The target is a DUF721 domain-containing protein from Acididesulfobacter.

Target sequence: MKTAYPKNLQENLSKNLPTNLKDILSDILKNKLKISDYDTLLLTTNWIDICGKDLGGKTKPKYIRGKTLTVFTDSPVLSFELNFLKDEFIQKINDYLTKLNENHREADNITDIKFKNVDY

Starting minibinder: SYVEMLRGVLRELLAVDQKFYAGETDPEAARILSNLIAASEKNLADKSEDNRDGLMDVFAMILEAIKNSN

Modelled complex:
Amino acid sequence: MKTAYPKNLQENLSKNLPTNLKDILSDILKNKLKISDYDTLLLTTNWIDICGKDLGGKTKPKYIRGKTLTVFTDSPVLSFELNFLKDEFIQKINDYLTKLNENHREADNITDIKFKNVDY
Amino acid sequence: SYVEMLRGVLRELLAVDQKFYAGETDPEAARILSNLIAASEKNLADKSEDNRDGLMDVFAMILEAIKNSN
Repeated sequence: MKTAYPKNLQENLSKNLPTNLKDILSDILKNKLKISDYDTLLLTTNWIDICGKDLGGKTKPKYIRGKTLTVFTDSPVLSFELNFLKDEFIQKINDYLTKLNENHREADNITDIKFKNVDY
Repeated sequence: SYVEMLRGVLRELLAVDQKFYAGETDPEAARILSNLIAASEKNLADKSEDNRDGLMDVFAMILEAIKNSN
């Protein structure tokens, strides 16, 4: 994966954001992104809370297409474990999205997760 | 399309940048905003449909910074 942003952007964002930017940037992303893309961002930033530190550190949600979330992992063992628990993850993910995204409706809930085994 | 989505985000960032300097001065906010605009413009200039992952990475960094700055 190719980095698309300069190093000083990452450095600036690791500091505290000024209060006047937090709400502005959040509203821009919430209102200008498609709901599936904004939901994906919310999953990415809360992934450790959803999956736990071990599994969340070895997987990465990438996109929602239709009602299916695609998750990247470099571990076939973790893919098997997550597929076994898929229905519980789907429910937890939808609960998080409903809580975190005021624009998320029941029709936007995911119904499936697909795992791709990739290097990253 | 992701090009249209990014153009919408970039327009909003540019509008905030103009209003921000016209009404108030906050050098830290201006610096952060300028870097976000530059990153968005770089992704638009690439013209590659495969550049979505780069754009989403930038947006995820923004949300992580928002979460961590509380």

Everything said here about structures and binding was computed, not measured.

The first step was A29E, in the binder's second helix, where Ala29 rested against the target's Pro18 and Leu21. The mutant was predicted to bind more avidly than the starting design and became the parent sequence. Glu29 kept only Leu21, and the binder shifted, bringing its Phe59 against the target's Ile28 and Lys32 while losing some packing elsewhere. The glutamate formed no salt bridge, so the gain may have come from the new pose.

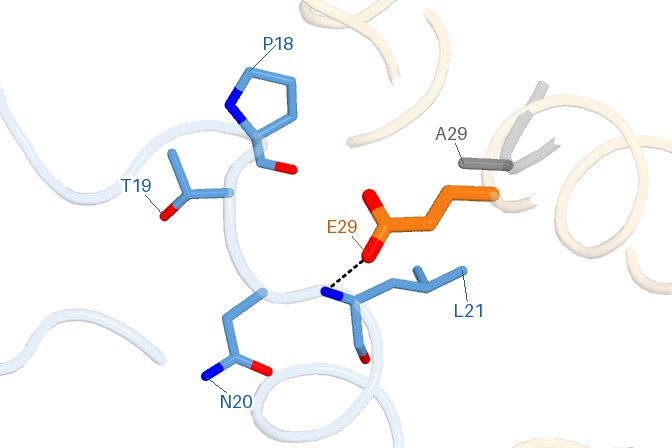
A29E near the target's Pro18 and Leu21, with the old side chain in gray, the new one in orange and target residues in blue. The close-ups each come from a single predicted structure, whose polar contacts are dashed; some don't hold up in repeat predictions, and the text doesn't count them.

Step two paired Y2E with E29F. Tyr2, in the first helix, had hydrogen-bonded to the target's Asp37, and Glu29 had touched Leu21. Predicted binding improved, and both edits were kept. Glu2 formed a salt bridge with the target's Arg65, though it also lay near the like-charged Asp37, while Phe29 stayed on Leu21. The pose moved again, settling the binder's Leu13 onto the target's Leu25 and Ile28. Either the charge pair or the repacking could have helped, and neither edit can be credited alone.

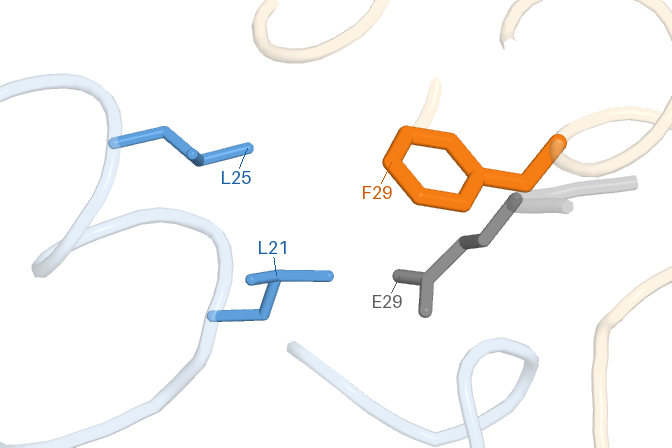
E29F beside the target's Leu21 and Leu25, with the old binder laid onto the new pose.

N70Q lengthened the binder's last residue, an asparagine that grazed the target's Lys22. The computed call was better, and the edit was carried forward. Gln70 had no stable contact, but the backbone of neighboring Ser69 gained a hydrogen bond to Lys22, and the binder's Leu33 met the target's Leu21. The benefit was probably indirect.

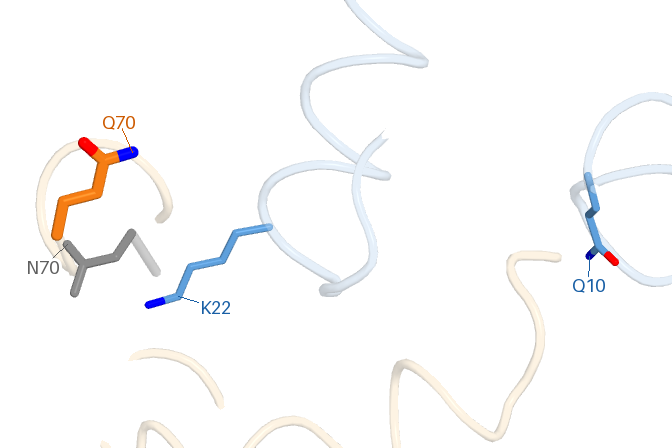
N70Q with the target's Gln10 and Lys22.

Next came E24T and F29E. Glu24, in a binder loop, had brushed the target's Leu21 and Lys22, and Phe29 had packed against both. Introducing the pair increased predicted affinity, making this the parent sequence. Thr24 had no lasting contact, and Glu29 lay on the target's Pro18. The binder's Phe20 gained the target's Pro18 and Asn20, and its Ile32 gained Leu17. Since position 29 had now changed in both directions within improved designs, the surrounding fit probably mattered more than its own chemistry.

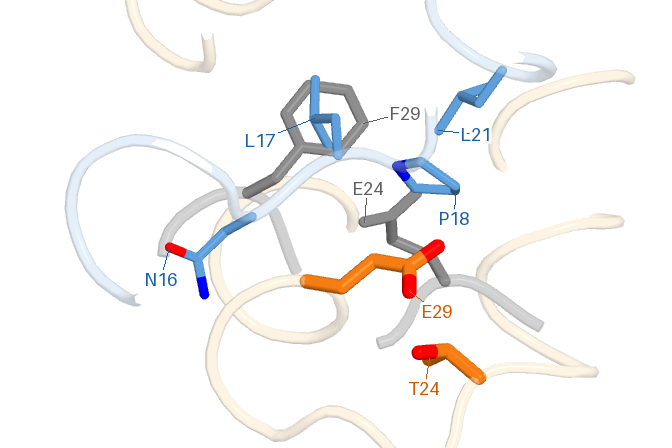
F29E and E24T with the target's Asn16, Leu17, Pro18 and Leu21, the old binder laid onto the new pose.

M5V shortened a first-helix methionine that had no consistent target contact in the parent sequence. With this edit, modelled binding held steady, and it was not kept. Val5 was equally uninvolved, which likely explains the result. A hydrogen bond gained between the binder's Lys67 and the target's Asn46 brought no evident advantage.

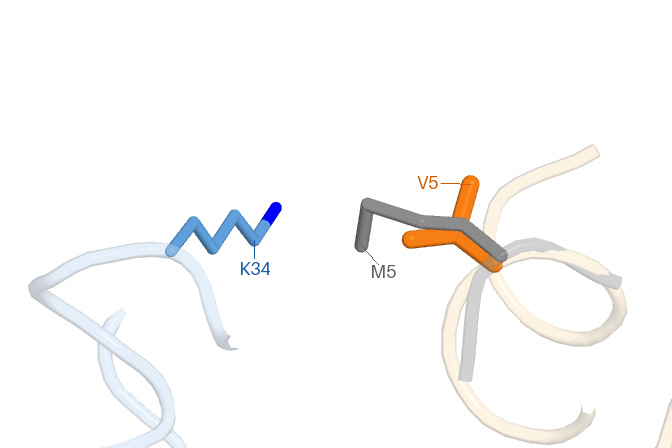
M5V with the target's Lys34.

Step six combined E12Q and A65P. The binder's Glu12 had packed against the target's Ile28 and formed a salt bridge with Lys32, while Ala65, in the third helix, had lightly touched Leu17. In this variant, the predicted bond with the target was weaker than in the parent sequence, and both edits were dropped. Gln12 only skimmed its former partners, and Pro65 grazed the target's Lys22. The pose shifted, pulling the binder's Phe20 off Pro18 and Asn20 and its Ile66 off Leu25. Glutamine cannot make a salt bridge, and proline tends to disrupt helices, so either edit or both could have been responsible.

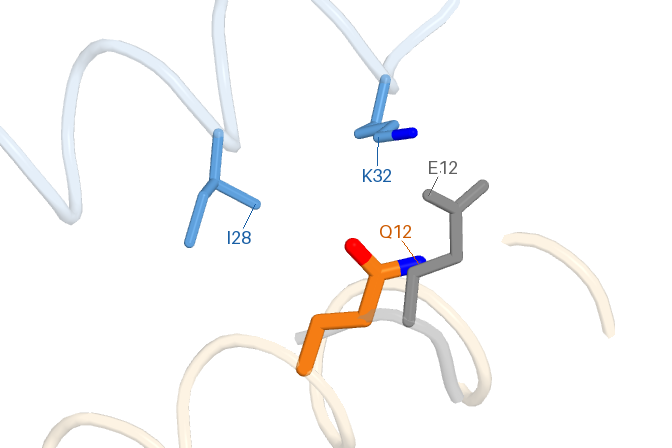
E12Q beside the target's Ile28 and Lys32.

F20Y and E29D followed. The binder's Phe20 had covered the target's Pro18, Asn20, Leu21 and Ile24, and Glu29 had leaned on Pro18. The mutant was expected to bind about as well as the parent sequence, which stayed in place. Tyr20 retained Leu21 and Ile24, while the shorter Asp29 scarcely reached Pro18. An aromatic ring over those two greasy side chains may have been enough.

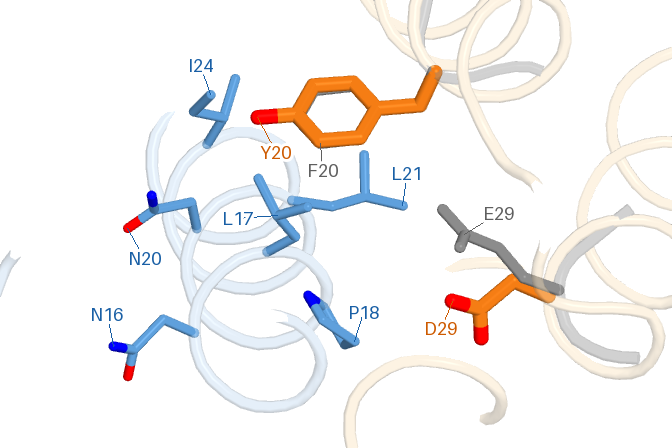
F20Y and E29D with the target's Pro18, Asn20, Leu21 and Ile24.

I32V removed one carbon from a second-helix residue lying against the target's Asn16 and Leu17. Predicted binding held, and the edit was set aside. Val32 kept Leu17 but lost Asn16, suggesting that a smaller branched side chain could supply the useful nonpolar contact.

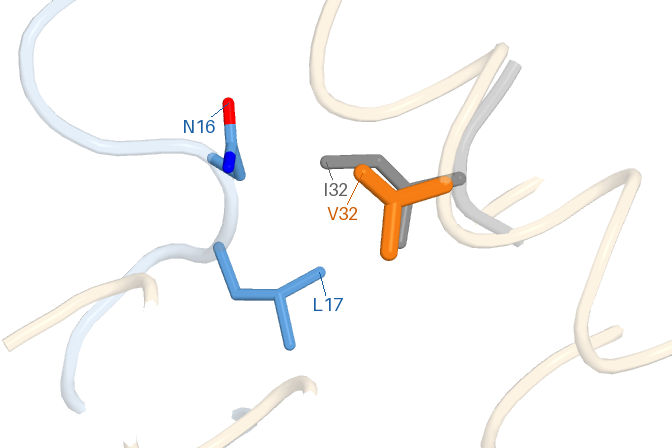
I32V beside the target's Asn16 and Leu17.

E29A put the original alanine back in place of the glutamate resting on the target's Pro18. The computed call was no real difference, so Glu29 stayed. Ala29 made only glancing contact with the target's Asn16 and Leu17. Whatever glutamate had offered in the first step, the binder no longer seemed to depend on it.

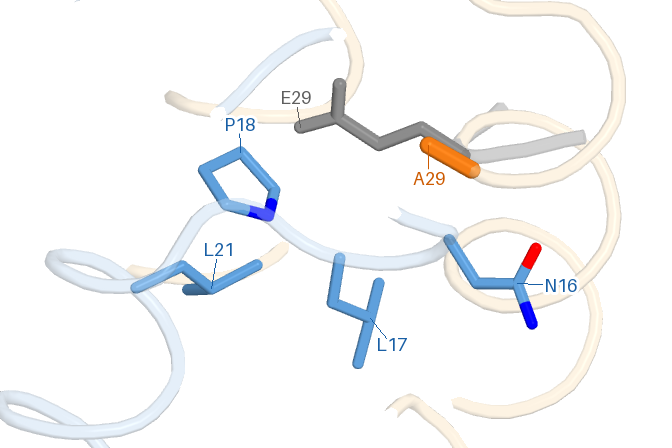
E29A with the target's Asn16, Leu17, Pro18 and Leu21.

L13S targeted a first-helix leucine nestled against the target's Leu25, Ile28 and Leu29. Introducing serine left predicted affinity essentially unchanged, and the edit was not adopted. Ser13 hardly reached Leu25 and Ile28, but the binder's Ile62 picked up Leu29. That may have compensated in part, though the contacts do not fully explain why losing so much nonpolar packing was tolerated.

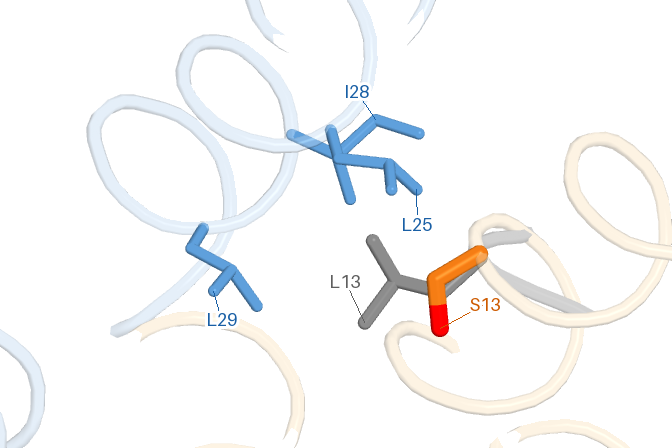
L13S facing the target's Leu25, Ile28 and Leu29.

Step eleven made D17V and N68T. The binder's Asp17 had skimmed the target's Leu21 and Leu25, and Asn68 had no regular partner. With these edits, modelled binding stayed level, and neither was kept. Val17 packed against Leu25, and Thr68 brushed the target's Asn16. Valine suits a leucine surface better than aspartate does, but any benefit may have been small or offset, as the binder's Glu64 lost the target's Thr45.

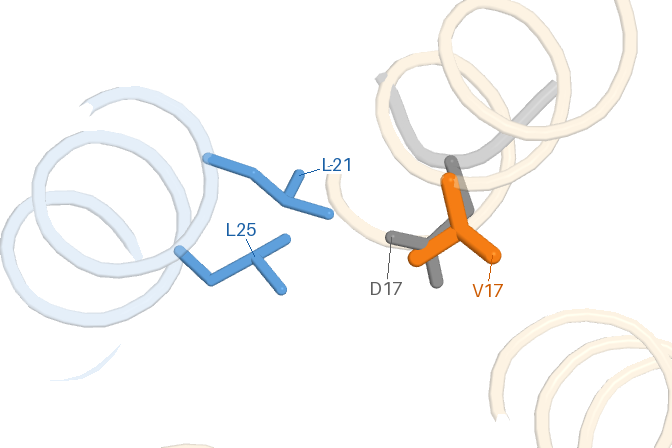
D17V beside the target's Leu21 and Leu25.

D57G changed a third-helix aspartate that formed a salt bridge with the target's Lys60. The variant's predicted bond with the target was about as strong as that of the parent sequence, which was retained. Gly57 made no steady contact. The charge pair apparently contributed little, as is common when water competes for both partners.

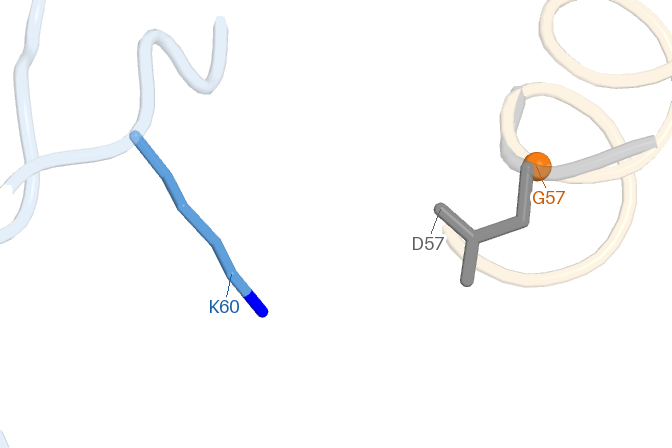
D57G with the target's Lys60.

M56F placed a ring in the third helix, where methionine had touched the target's Asp37, Thr40 and Leu41. The mutant was expected to bind much like the parent sequence and was not carried forward. Phe56 kept Asp37 and Thr40 but missed Leu41, so the extra bulk seemed to find no additional nonpolar surface.

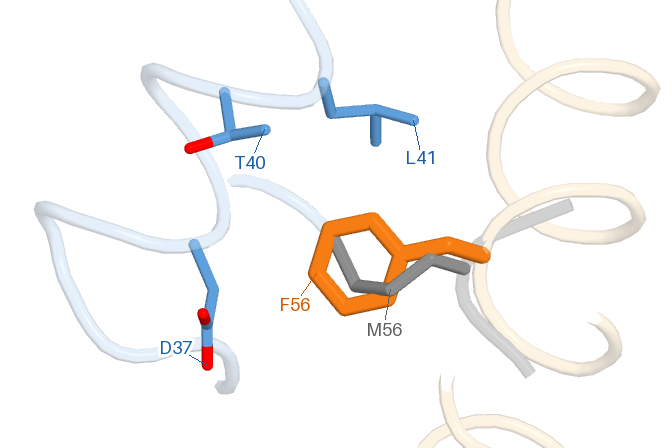
M56F against the target's Asp37, Thr40 and Leu41.

T25N and E29M came next. Thr25, in a binder loop, had no settled target contact, while Glu29 lay on the target's Pro18. Predicted binding was about the same, and both edits were left behind. Asn25 also lacked a partner, and Met29 took over the Pro18 contact, again suggesting that position 29 did not need a charge.

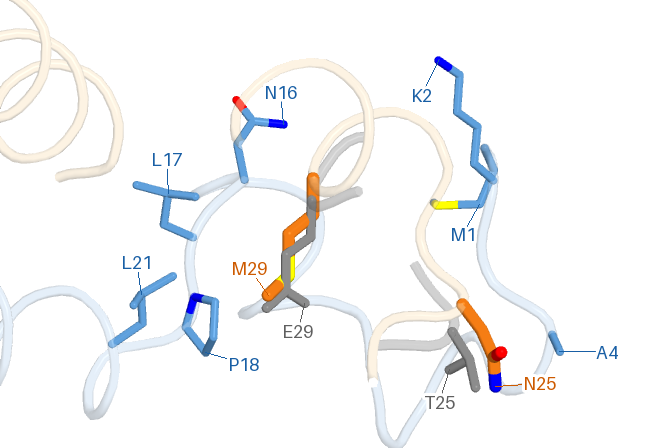
E29M and T25N with target residues including Asn16, Leu17, Pro18 and Leu21.

N68H and S69W altered the end of the third helix. Asn68 had no stable contact, whereas Ser69 touched the target's Leu17 and hydrogen-bonded to Lys22 through its backbone. The computed call was no appreciable change, and the parent sequence stood. His68 found no partner, while Trp69 packed against the target's Leu21 and Lys22. The hydrogen bond disappeared, as did the binder's Glu2 salt bridge and some packing by Phe20 and Ile32, so gains and losses may have cancelled.

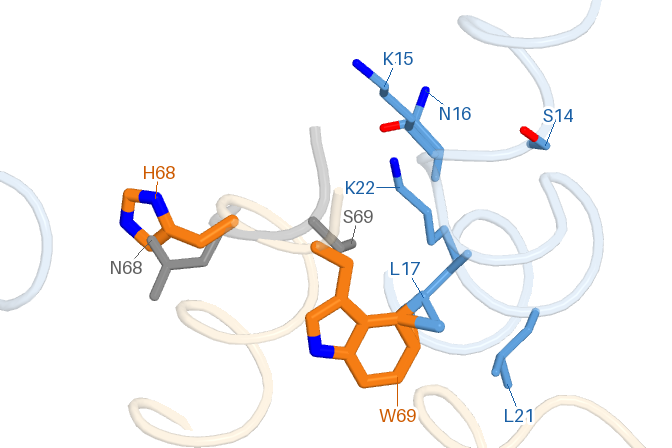
S69W and N68H with the target's Leu17, Leu21 and Lys22.

Step sixteen paired V9R with E28Q. The binder's Val9 had packed against the target's Lys32 and Leu33, and Glu28 had just reached Asn16. Introducing the pair left predicted affinity about where it was, and neither edit was kept. Arg9 held both of valine's contacts, plausibly through the nonpolar stem of its side chain, and Gln28 settled against the target's Lys15.

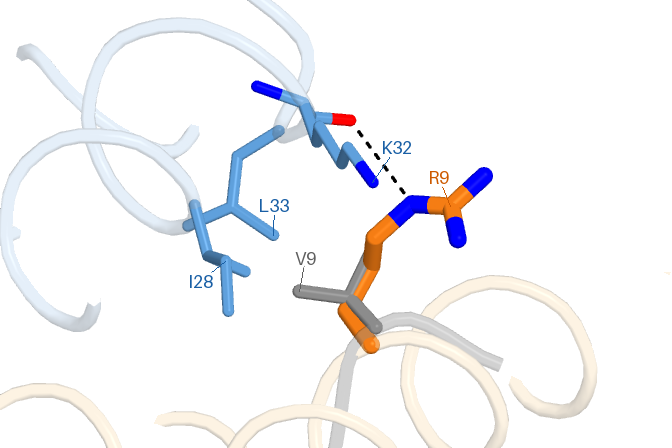
V9R with the target's Ile28, Lys32 and Leu33.

The best design overall came from step four. It carried Y2E, E24T, A29E and N70Q, and was predicted to bind far better than the starting design, with a confidently modelled interface.

Final sequence: SEVEMLRGVLRELLAVDQKFYAGTTDPEEARILSNLIAASEKNLADKSEDNRDGLMDVFAMILEAIKNSQ

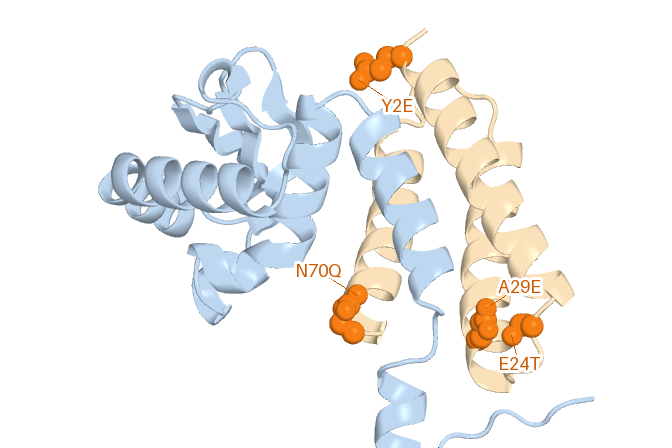
The final complex, with the target in pale blue, the binder in pale orange and side chains that differ from the start as orange spheres.

The predictions favor a binder that covers the target's nonpolar helical surface with two of its own helices. In the third helix, hydrophobic Phe59, Ile62, Leu63 and Ile66 together covered the target's Leu25, Leu29, Leu33, Leu41 and Leu42, although no step tested them directly. In the first, Val9, Leu13, Val16 and Phe20 followed the target from Leu33 back to Pro18. Position 20 accepted either aromatic residue tried, position 32 in the second helix suited a branched nonpolar side chain against Leu17, and positions 9, 13 and 29 tolerated quite different chemistry.

Around this core, the favored design set acidic residues against the target's basic ones: Glu2 with Arg65, Glu12 with Lys32, Asp53 with Lys62 and Asp57 with Lys60, the last apparently dispensable. The binder's Arg52 paired with the target's Asp37. Extra bulk at positions 56 and 69 brought no predicted gain. The combination to avoid is a neutral residue at 12 together with proline at 65, and until those edits are separated, the predictions favor keeping both the Lys32 salt bridge and an unbroken third helix.